Substitutions in an antibody Fv against an Imm33-like domain protein

The starting design was an antibody Fv modelled against an Imm33-like domain-containing protein from Pseudoduganella armeniaca.

Target: MQEIRCPFVACDLNMKVGIARNVREGARPIHGVRIVPDAAISGWFFWGGEEAPSDDPDFYLPLHGVHLYEWAPLVLPYLGLAPGWRFIVTEEYEDVYHGAGLD

Starting Fv: VH: QVQLQESGPGLVAPSQSLSITCTVSGFSLTDYIVNWVRQPPGKGLEWLGMISTKGKAFYNSALKSRLSISKDNSKSQVFLKMNSLHTDDTARYYCARDIGGILDYWGQGTTLTVSS VL: DIVLTQSPASLSASVGETVTITCRASGNIDNRVAWYQQKQGKSPQLLVYYASFLADGVPSRFSGSGSGTQYSLKINSLQPDDFGSYYCQHSSFRSVTFGGGTKLEIK

Predicted structure:
Amino acid sequence: MQEIRCPFVACDLNMKVGIARNVREGARPIHGVRIVPDAAISGWFFWGGEEAPSDDPDFYLPLHGVHLYEWAPLVLPYLGLAPGWRFIVTEEYEDVYHGAGLD
Amino acid sequence: QVQLQESGPGLVAPSQSLSITCTVSGFSLTDYIVNWVRQPPGKGLEWLGMISTKGKAFYNSALKSRLSISKDNSKSQVFLKMNSLHTDDTARYYCARDIGGILDYWGQGTTLTVSS
Amino acid sequence: DIVLTQSPASLSASVGETVTITCRASGNIDNRVAWYQQKQGKSPQLLVYYASFLADGVPSRFSGSGSGTQYSLKINSLQPDDFGSYYCQHSSFRSVTFGGGTKLEIK
Repeated sequence: MQEIRCPFVACDLNMKVGIARNVREGARPIHGVRIVPDAAISGWFFWGGEEAPSDDPDFYLPLHGVHLYEWAPLVLPYLGLAPGWRFIVTEEYEDVYHGAGLD
Repeated sequence: QVQLQESGPGLVAPSQSLSITCTVSGFSLTDYIVNWVRQPPGKGLEWLGMISTKGKAFYNSALKSRLSISKDNSKSQVFLKMNSLHTDDTARYYCARDIGGILDYWGQGTTLTVSS
Repeated sequence: DIVLTQSPASLSASVGETVTITCRASGNIDNRVAWYQQKQGKSPQLLVYYASFLADGVPSRFSGSGSGTQYSLKINSLQPDDFGSYYCQHSSFRSVTFGGGTKLEIK
């Protein structure tokens, strides 16, 4: 769906993502940012809510992508977005865009 | 080519209802959010509402009791309805495409005059 | 909801001058701010997005800056075509907000 505007870059679900605790707690919206994948790291980072993510080094928890089915199923359709792409989603809202200058 | 074009009645009496259609081309309403924005003569821009790619409408809280936004993806049309018109609703009405929170393409706008 | 306070409301300047327009947000908006130009009788057009990036085709004499709650649009070497109105804007997942506008007039 979103691939019309973005090159597809596969995300192996055995790779790791960074995910803030509040995503599993049900915070909305869910934000996603993808940086360049490296080794076992998918490049994906997710956080919830309306505030900017924290600089705390423990803000993001490491998670294998396969667990996103349980933790944050709402993000699954977007995992193929290329590095530099971002999203903001809820059950009723979707915004997928290139984050030039936001990396 | 991305284009948006508004069409509406031009002149409407107070207490009546407004219907304006935004016809889009060059993009799909399943991929982009569309916003409605108005501008009274000589005044600034006022956001009215938007419709998400998933078909959910969001409204300016001050106006939401009078507004309804819907779309028909297959016709590439977005609809704005406003009830209980006042002379203060006299404005130019725009639709605009939204990506990443940015209104990158705007229609030419259509003028609504509310007058008895 | 975020409120954008734009200043000045109007401003007179001559061709060749440099002007700065400011936009203050009621809370931190993390550079999620855009600037639009509206010439007399025309639709708004995007100038700057995400605080500092120029839209395609916008001359480099336009620049945006800022962070947190304070943002600015600077226009160097004003040209006749630059006179009109300017608006800052912020969006969230549920709403869009514009500043009150700045009318830039020829002196």

Numbering runs sequentially along each chain, and binder residues are marked VH or VL. All structures and outcomes came from prediction, and none was checked by experiment.

The Fv sat over the target's acidic T90 to E94 stretch and the strand continuing through Y97. CDR-H2 hydrogen-bonded to target E92 and E94, and CDR-H3 to D95. VL reached target P29, E50, A52 and the tail around L102. Each mutant was compared with the parent sequence, the best design up to that point.

The first mutant was VH D98F + VH G100I + VL F53K. VH D98 lay near the like-charged target D95, the VH G100 backbone hydrogen-bonded to D95, and VL F53 rested on target A100 and G101. Computed binding went down sharply. No reliable pose emerged, though a branched side chain replacing glycine may have crowded the close approach to the strand.

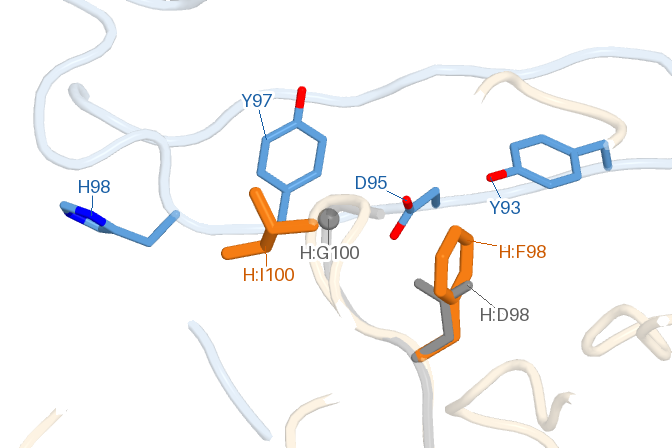
VH G100I and D98F overlaid on the parent pose near target Y93, D95, Y97 and H98, with old side chains gray, new ones orange and target residues blue. Each close-up shows one of several predicted models, with close polar atoms joined by dashes; some don't hold up in repeat predictions, and the text doesn't count them.

In VH A57E + I99S + G100I, A57 had no lasting contact, I99 lay against target Y97 and G100 bonded to target D95. This was a much poorer predicted binder and could not be placed with confidence. Lost hydrophobic packing, crowding and extra negative charge near an acidic surface were all possible causes.

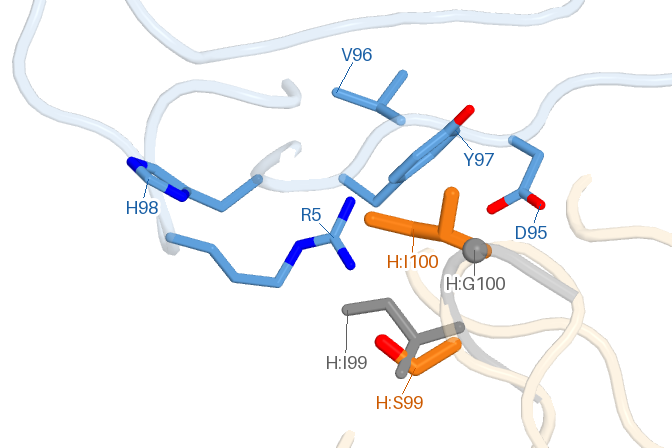
VH G100I and I99S overlaid on the parent pose beside target D95 to H98.

VH D31E lengthened a residue that only grazed target I4 and R5. It was predicted to be neutral. The glutamate's backbone hydrogen-bonded to target Q2, a peripheral contact that apparently added little.

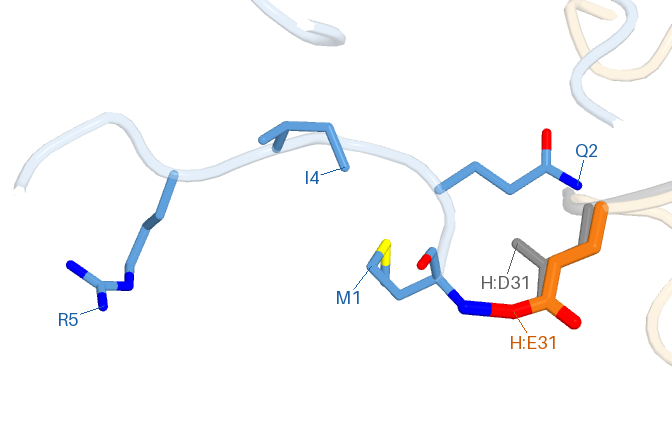
VH D31E with target M1, Q2, I4 and R5.

VH D31L + VH G100F + VL F53N altered that same edge residue, the glycine bonded to target D95 and the ring on target A100 and G101. The mutant came out far behind in the prediction, with no dependable pose. Bulk at VH 100 was again a suspect, although the VL ring was also gone.

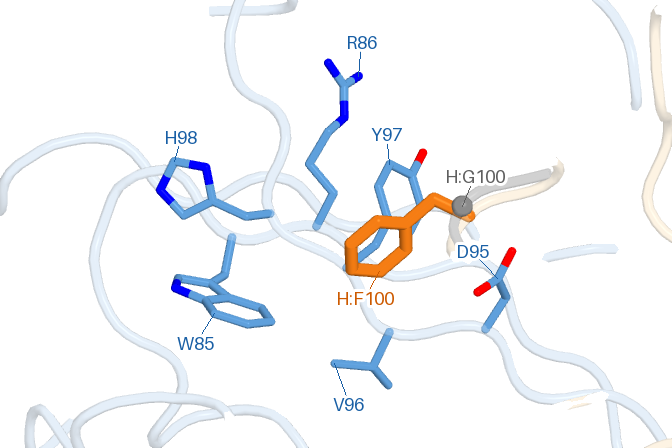
VH G100F overlaid on the parent pose near target W85, D95 and Y97.

Next came VH I33L + VL Y50F + VL R94S. VH I33 touched target Y93, VL Y50 lay on target Y97 and L102, and VL R94 formed a salt bridge with target E50. The set was expected to reduce affinity. Its pose was uncertain; serine cannot form that salt bridge, but the two subtler changes might also have contributed.

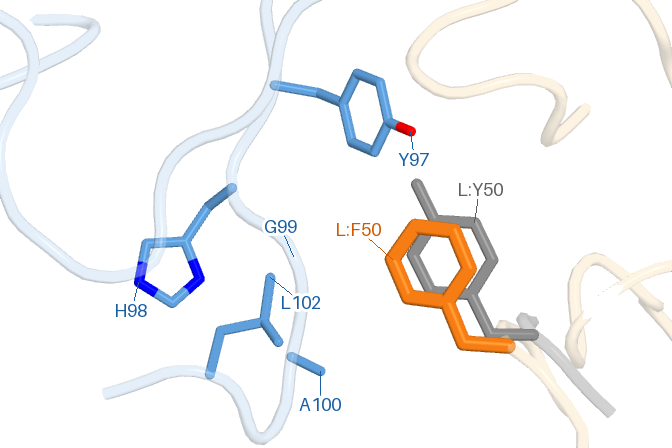
VL Y50F with target Y97, H98 and L102.

VH D31E + VL D30E + VL R94K kept every charge. VH D31 skimmed target I4 and R5, VL D30 touched target A52, and VL R94 paired with target E50. Computed binding was essentially unchanged. VH E31 settled against I4, VL E30 stayed on A52 and VL K94 kept the salt bridge, suggesting some tolerance for side-chain length at these sites.

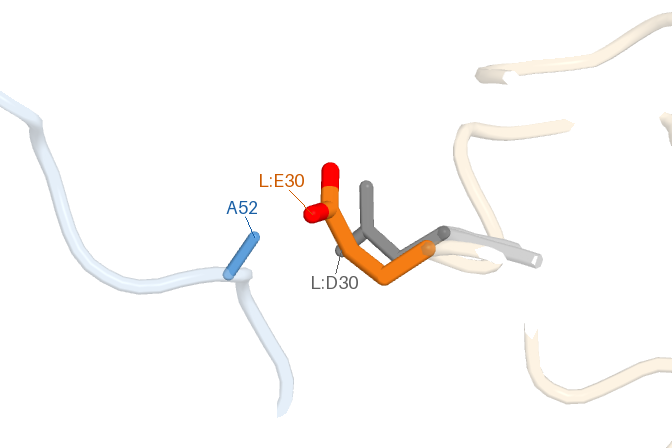
VL D30E beside target A52.

VH T53K replaced a threonine hydrogen-bonded to target E94. On its own it was predicted to be strongly deleterious, and no convincing pose remained. Although lysine complements glutamate in charge, this site seemed to suit a short polar side chain better.

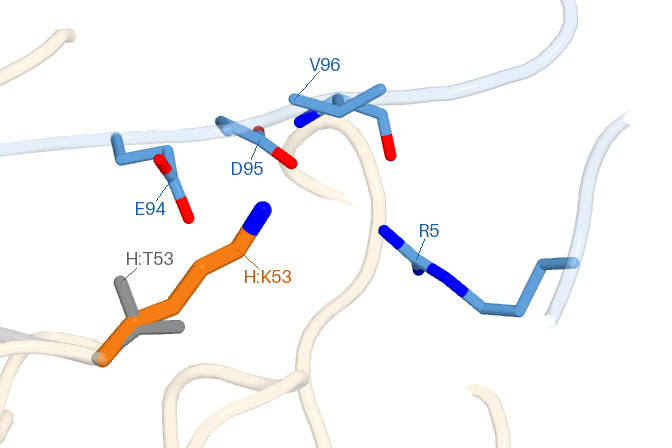
VH T53K overlaid on the parent pose near target R5, E94, D95 and V96.

VH F58L + VH G100P + VL R94I changed residues touching target Y93, D95 and E50, respectively. Computed binding fell steeply, and the complex was not reliably placed. Proline restricts the backbone and lacks an amide hydrogen, so it may have disturbed the bond to D95, while an aromatic ring and a positive charge were removed too.

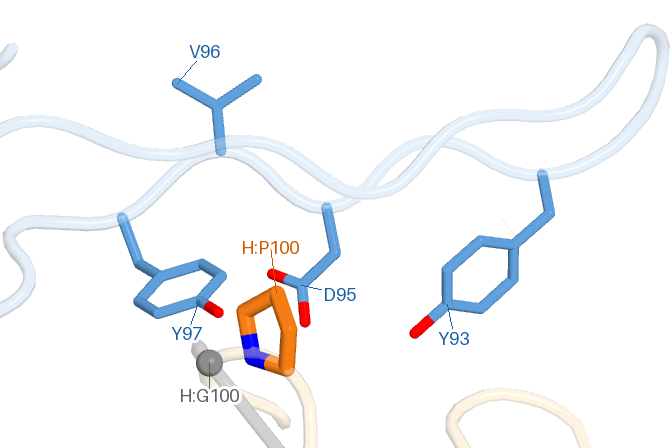
VH G100P overlaid on the parent pose near target Y93, D95, V96 and Y97.

In VH K54G + VL Y50F + VL F93N, VH K54 had bonded to the target T90 backbone and leaned on E92. VL Y50 covered target Y97 and L102, and VL F93 nestled among target P29, E50, T90 and Y93. The mutant was a far poorer predicted binder, without a trustworthy pose. Giving up both the lysine and the well-enclosed phenylalanine was a plausible cause.

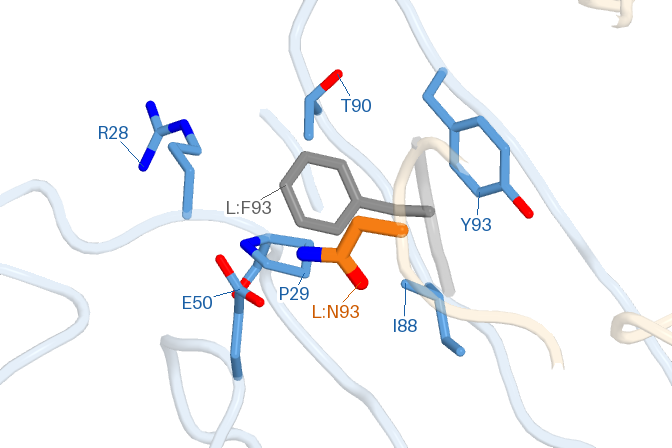
VL F93N overlaid on the parent pose among target P29, E50, T90 and Y93.

VH G101Y put a ring on a residue whose backbone hydrogen-bonded to target D95. It came out ahead in the prediction and became the parent sequence. The tyrosine packed against target I88, probably filling hydrophobic space that glycine had left empty. VH K54 gained a bond to the target E91 backbone, VH K56 gained a salt bridge with target E92, and VL R32 traded its bond to target Y97 for one to the E50 backbone.

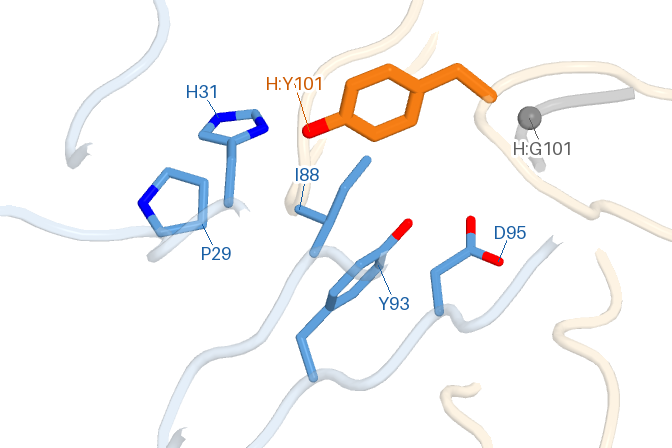
VH G101Y with target P29, I88, Y93 and D95.

VH T53K + VH G100R + VL R32H changed the residues bonded to target E94, D95 and the E50 backbone; VL R32 also touched target E50 and L102. The combination was expected to reduce affinity greatly. No pose was secure. T53K had already been costly alone, so the other substitutions could not be judged.

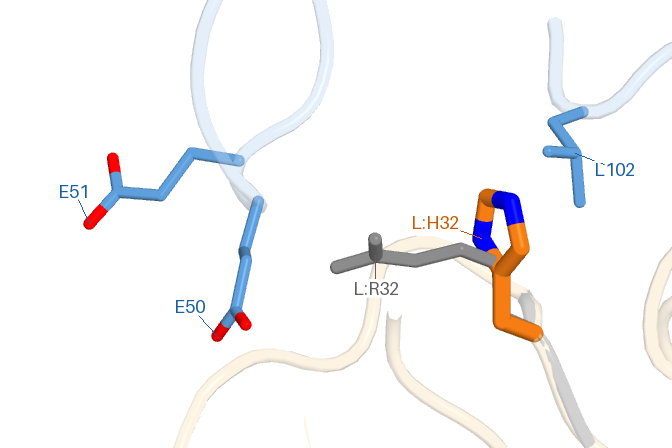
VL R32H overlaid on the parent pose near target E50, E51 and L102.

In VH D31S + D98N + I99V, D31 by now had no stable contact, D98 still faced target D95, and I99 rested on target Y97. Computed binding went up, and all three were carried forward. S31 stayed clear of the target, N98 lightly brushed target Y93 and D95, and V99 remained on Y97. VL F53 picked up target L102, while VH K54 lost its bond to target T90. Relief of charge repulsion was a likely explanation, though D98N was never tested alone.

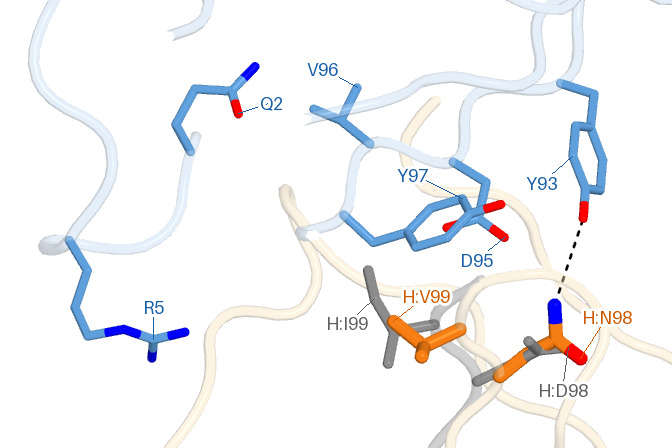
VH I99V and D98N near target Y93, D95, V96 and Y97.

VH I102L altered a residue with no persistent target contact. The prediction came out about level, and the parent sequence was kept. Leucine likewise stayed off the target. VH N98 gained a hydrogen bond to target D95 and VL F53 lost its contact with target L102, shifts that may have offset each other.

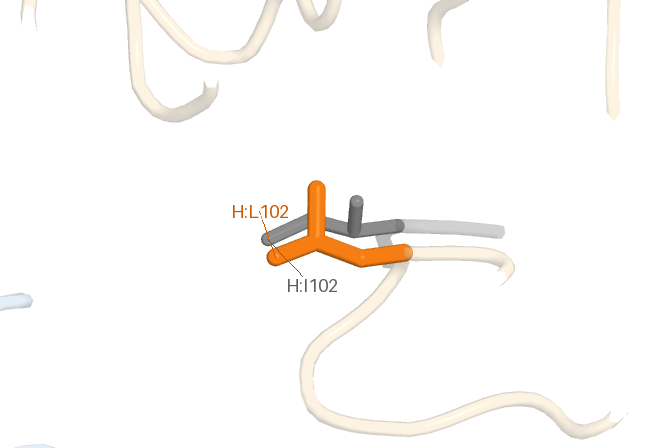
VH I102L, with no target residue close enough to draw.

VH T53K + VL D30H + VL F93W followed. VH T53 bonded to target E94, and VL D30 touched target E51 and A52, bonding to the A52 backbone. VL F93 lay on target P29, T90 and Y93, with its backbone bonded to E50. The set was predicted to be strongly deleterious. Yet VH K53 formed a salt bridge with E94, VL W93 kept the phenylalanine's contacts, and VL H30 stayed in place, losing only the bond to A52. These contacts did not explain so large a drop, but the result agreed with T53K alone.

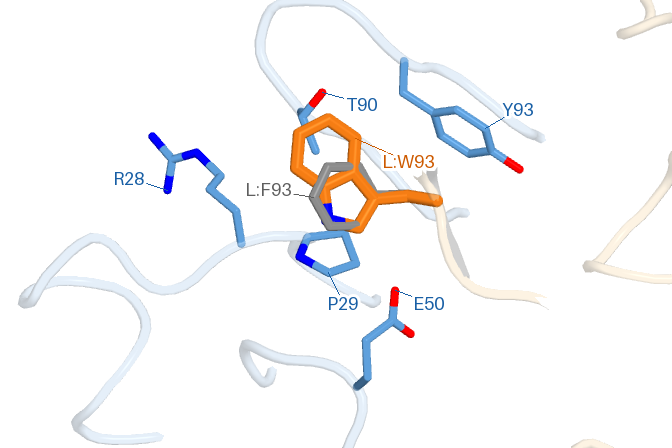
VL F93W among target P29, E50, T90 and Y93.

VH S52H + VL S92T + VL F93W enlarged a serine bonded to the target E92 backbone, a serine touching target E50, and the ring on target P29, T90 and Y93. This mutant fell far behind in the prediction and had no well-defined pose. Histidine may have been too large for the close approach to E92, though the VL changes could not be excluded.

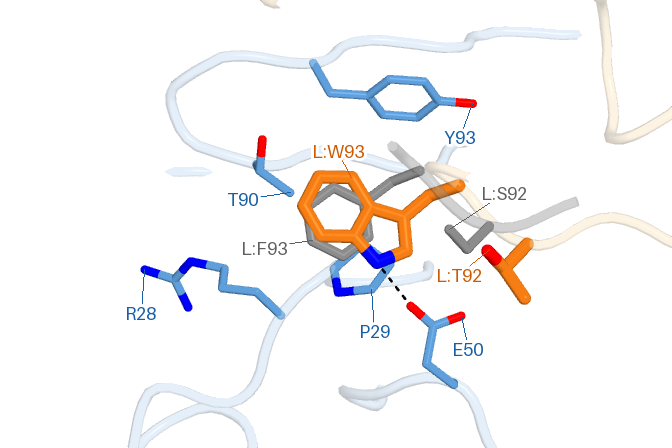
VL F93W and S92T near target P29, E50, T90 and Y93.

In VH V99Y + VL D30N + VL R32K, VH V99 had touched target Y97, and VL D30 target E51 and A52. VL R32 had engaged target E50 through a salt bridge and a bond to its backbone. Together they were expected to enhance affinity, giving a new parent sequence. VH Y99 kept the Y97 packing and bonded to the target H98 backbone. VL N30 bonded to the E50 backbone, and VL K32 retained both polar links. VH N98 and the VH Y101 backbone gained bonds to target D95, while VH I33, K54 and F58 lost some packing. The new bonds and the removal of an acid beside E50 and E51 may both have helped.

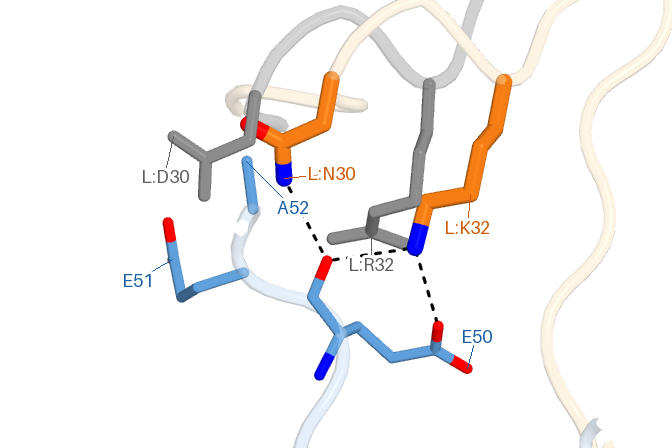
VL D30N and R32K with target E50, E51 and A52.

VH N98I + Y99F + Y105F removed polar groups from N98, bonded to target D95; Y99, on target Y97 and bonded to the H98 backbone; and Y105, which had no steady contact. Computed binding dropped heavily. I98 only skimmed target Y93 and D95, F99 packed on Y97 and H98 without the hydrogen bond, and F105 stayed away. The lost hydrogen bonds were the likeliest cause.

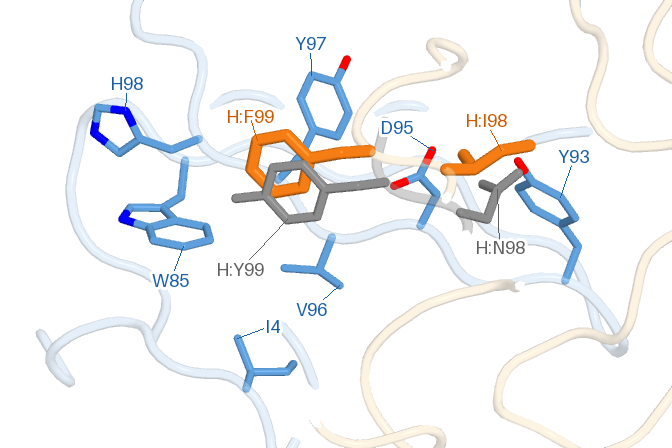
VH Y99F and N98I near target Y93, D95, Y97 and H98.

The best design carried VH D31S + D98N + I99Y + G101Y and VL D30N + R32K. It was a far better predicted binder than the start, with a moderately confident interface.

Best Fv: VH: QVQLQESGPGLVAPSQSLSITCTVSGFSLTSYIVNWVRQPPGKGLEWLGMISTKGKAFYNSALKSRLSISKDNSKSQVFLKMNSLHTDDTARYYCARNYGYILDYWGQGTTLTVSS VL: DIVLTQSPASLSASVGETVTITCRASGNINNKVAWYQQKQGKSPQLLVYYASFLADGVPSRFSGSGSGTQYSLKINSLQPDDFGSYYCQHSSFRSVTFGGGTKLEIK

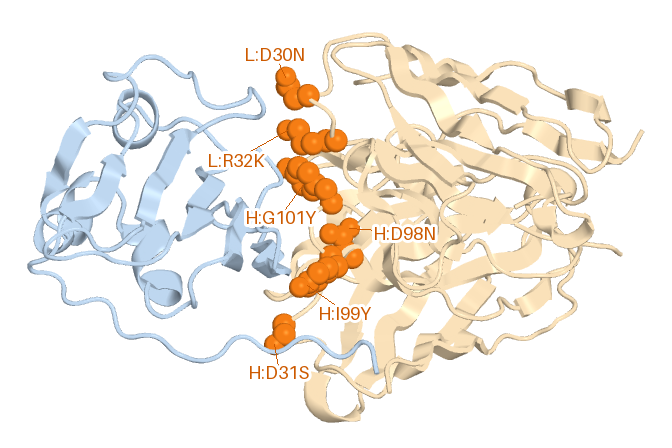
The final complex, with the target pale blue, the Fv pale orange and side chains differing from the start as orange spheres.

The predictions favored a CDR-H3 that hydrogen-bonded along the target strand: a neutral amide at VH 98 facing target D95, tyrosine at VH 99 reaching target Y97 and H98, glycine at VH 100, and tyrosine at VH 101 against target I88, Y93 and E50. Only G101Y was isolated as a gain. They also favored small hydroxyl residues at VH 52 and 53 for target E92 and E94, with lysines retained at VH 54 and 56. Target E50 was best met by a neutral amide at VL 30 and a positive charge at VL 32. VH I33, VH M50 and VL F93 covered target Y93, while VL Y50 and F53 covered target L102.

The predictions argued most directly against lysine at VH 53, despite the acid opposite. Replacing VH G100 or VL F93, or removing the polar groups at VH 98 and 99, also accompanied large computed losses, though always alongside other substitutions. Conservative changes at VH 31 and 102 made little predicted difference.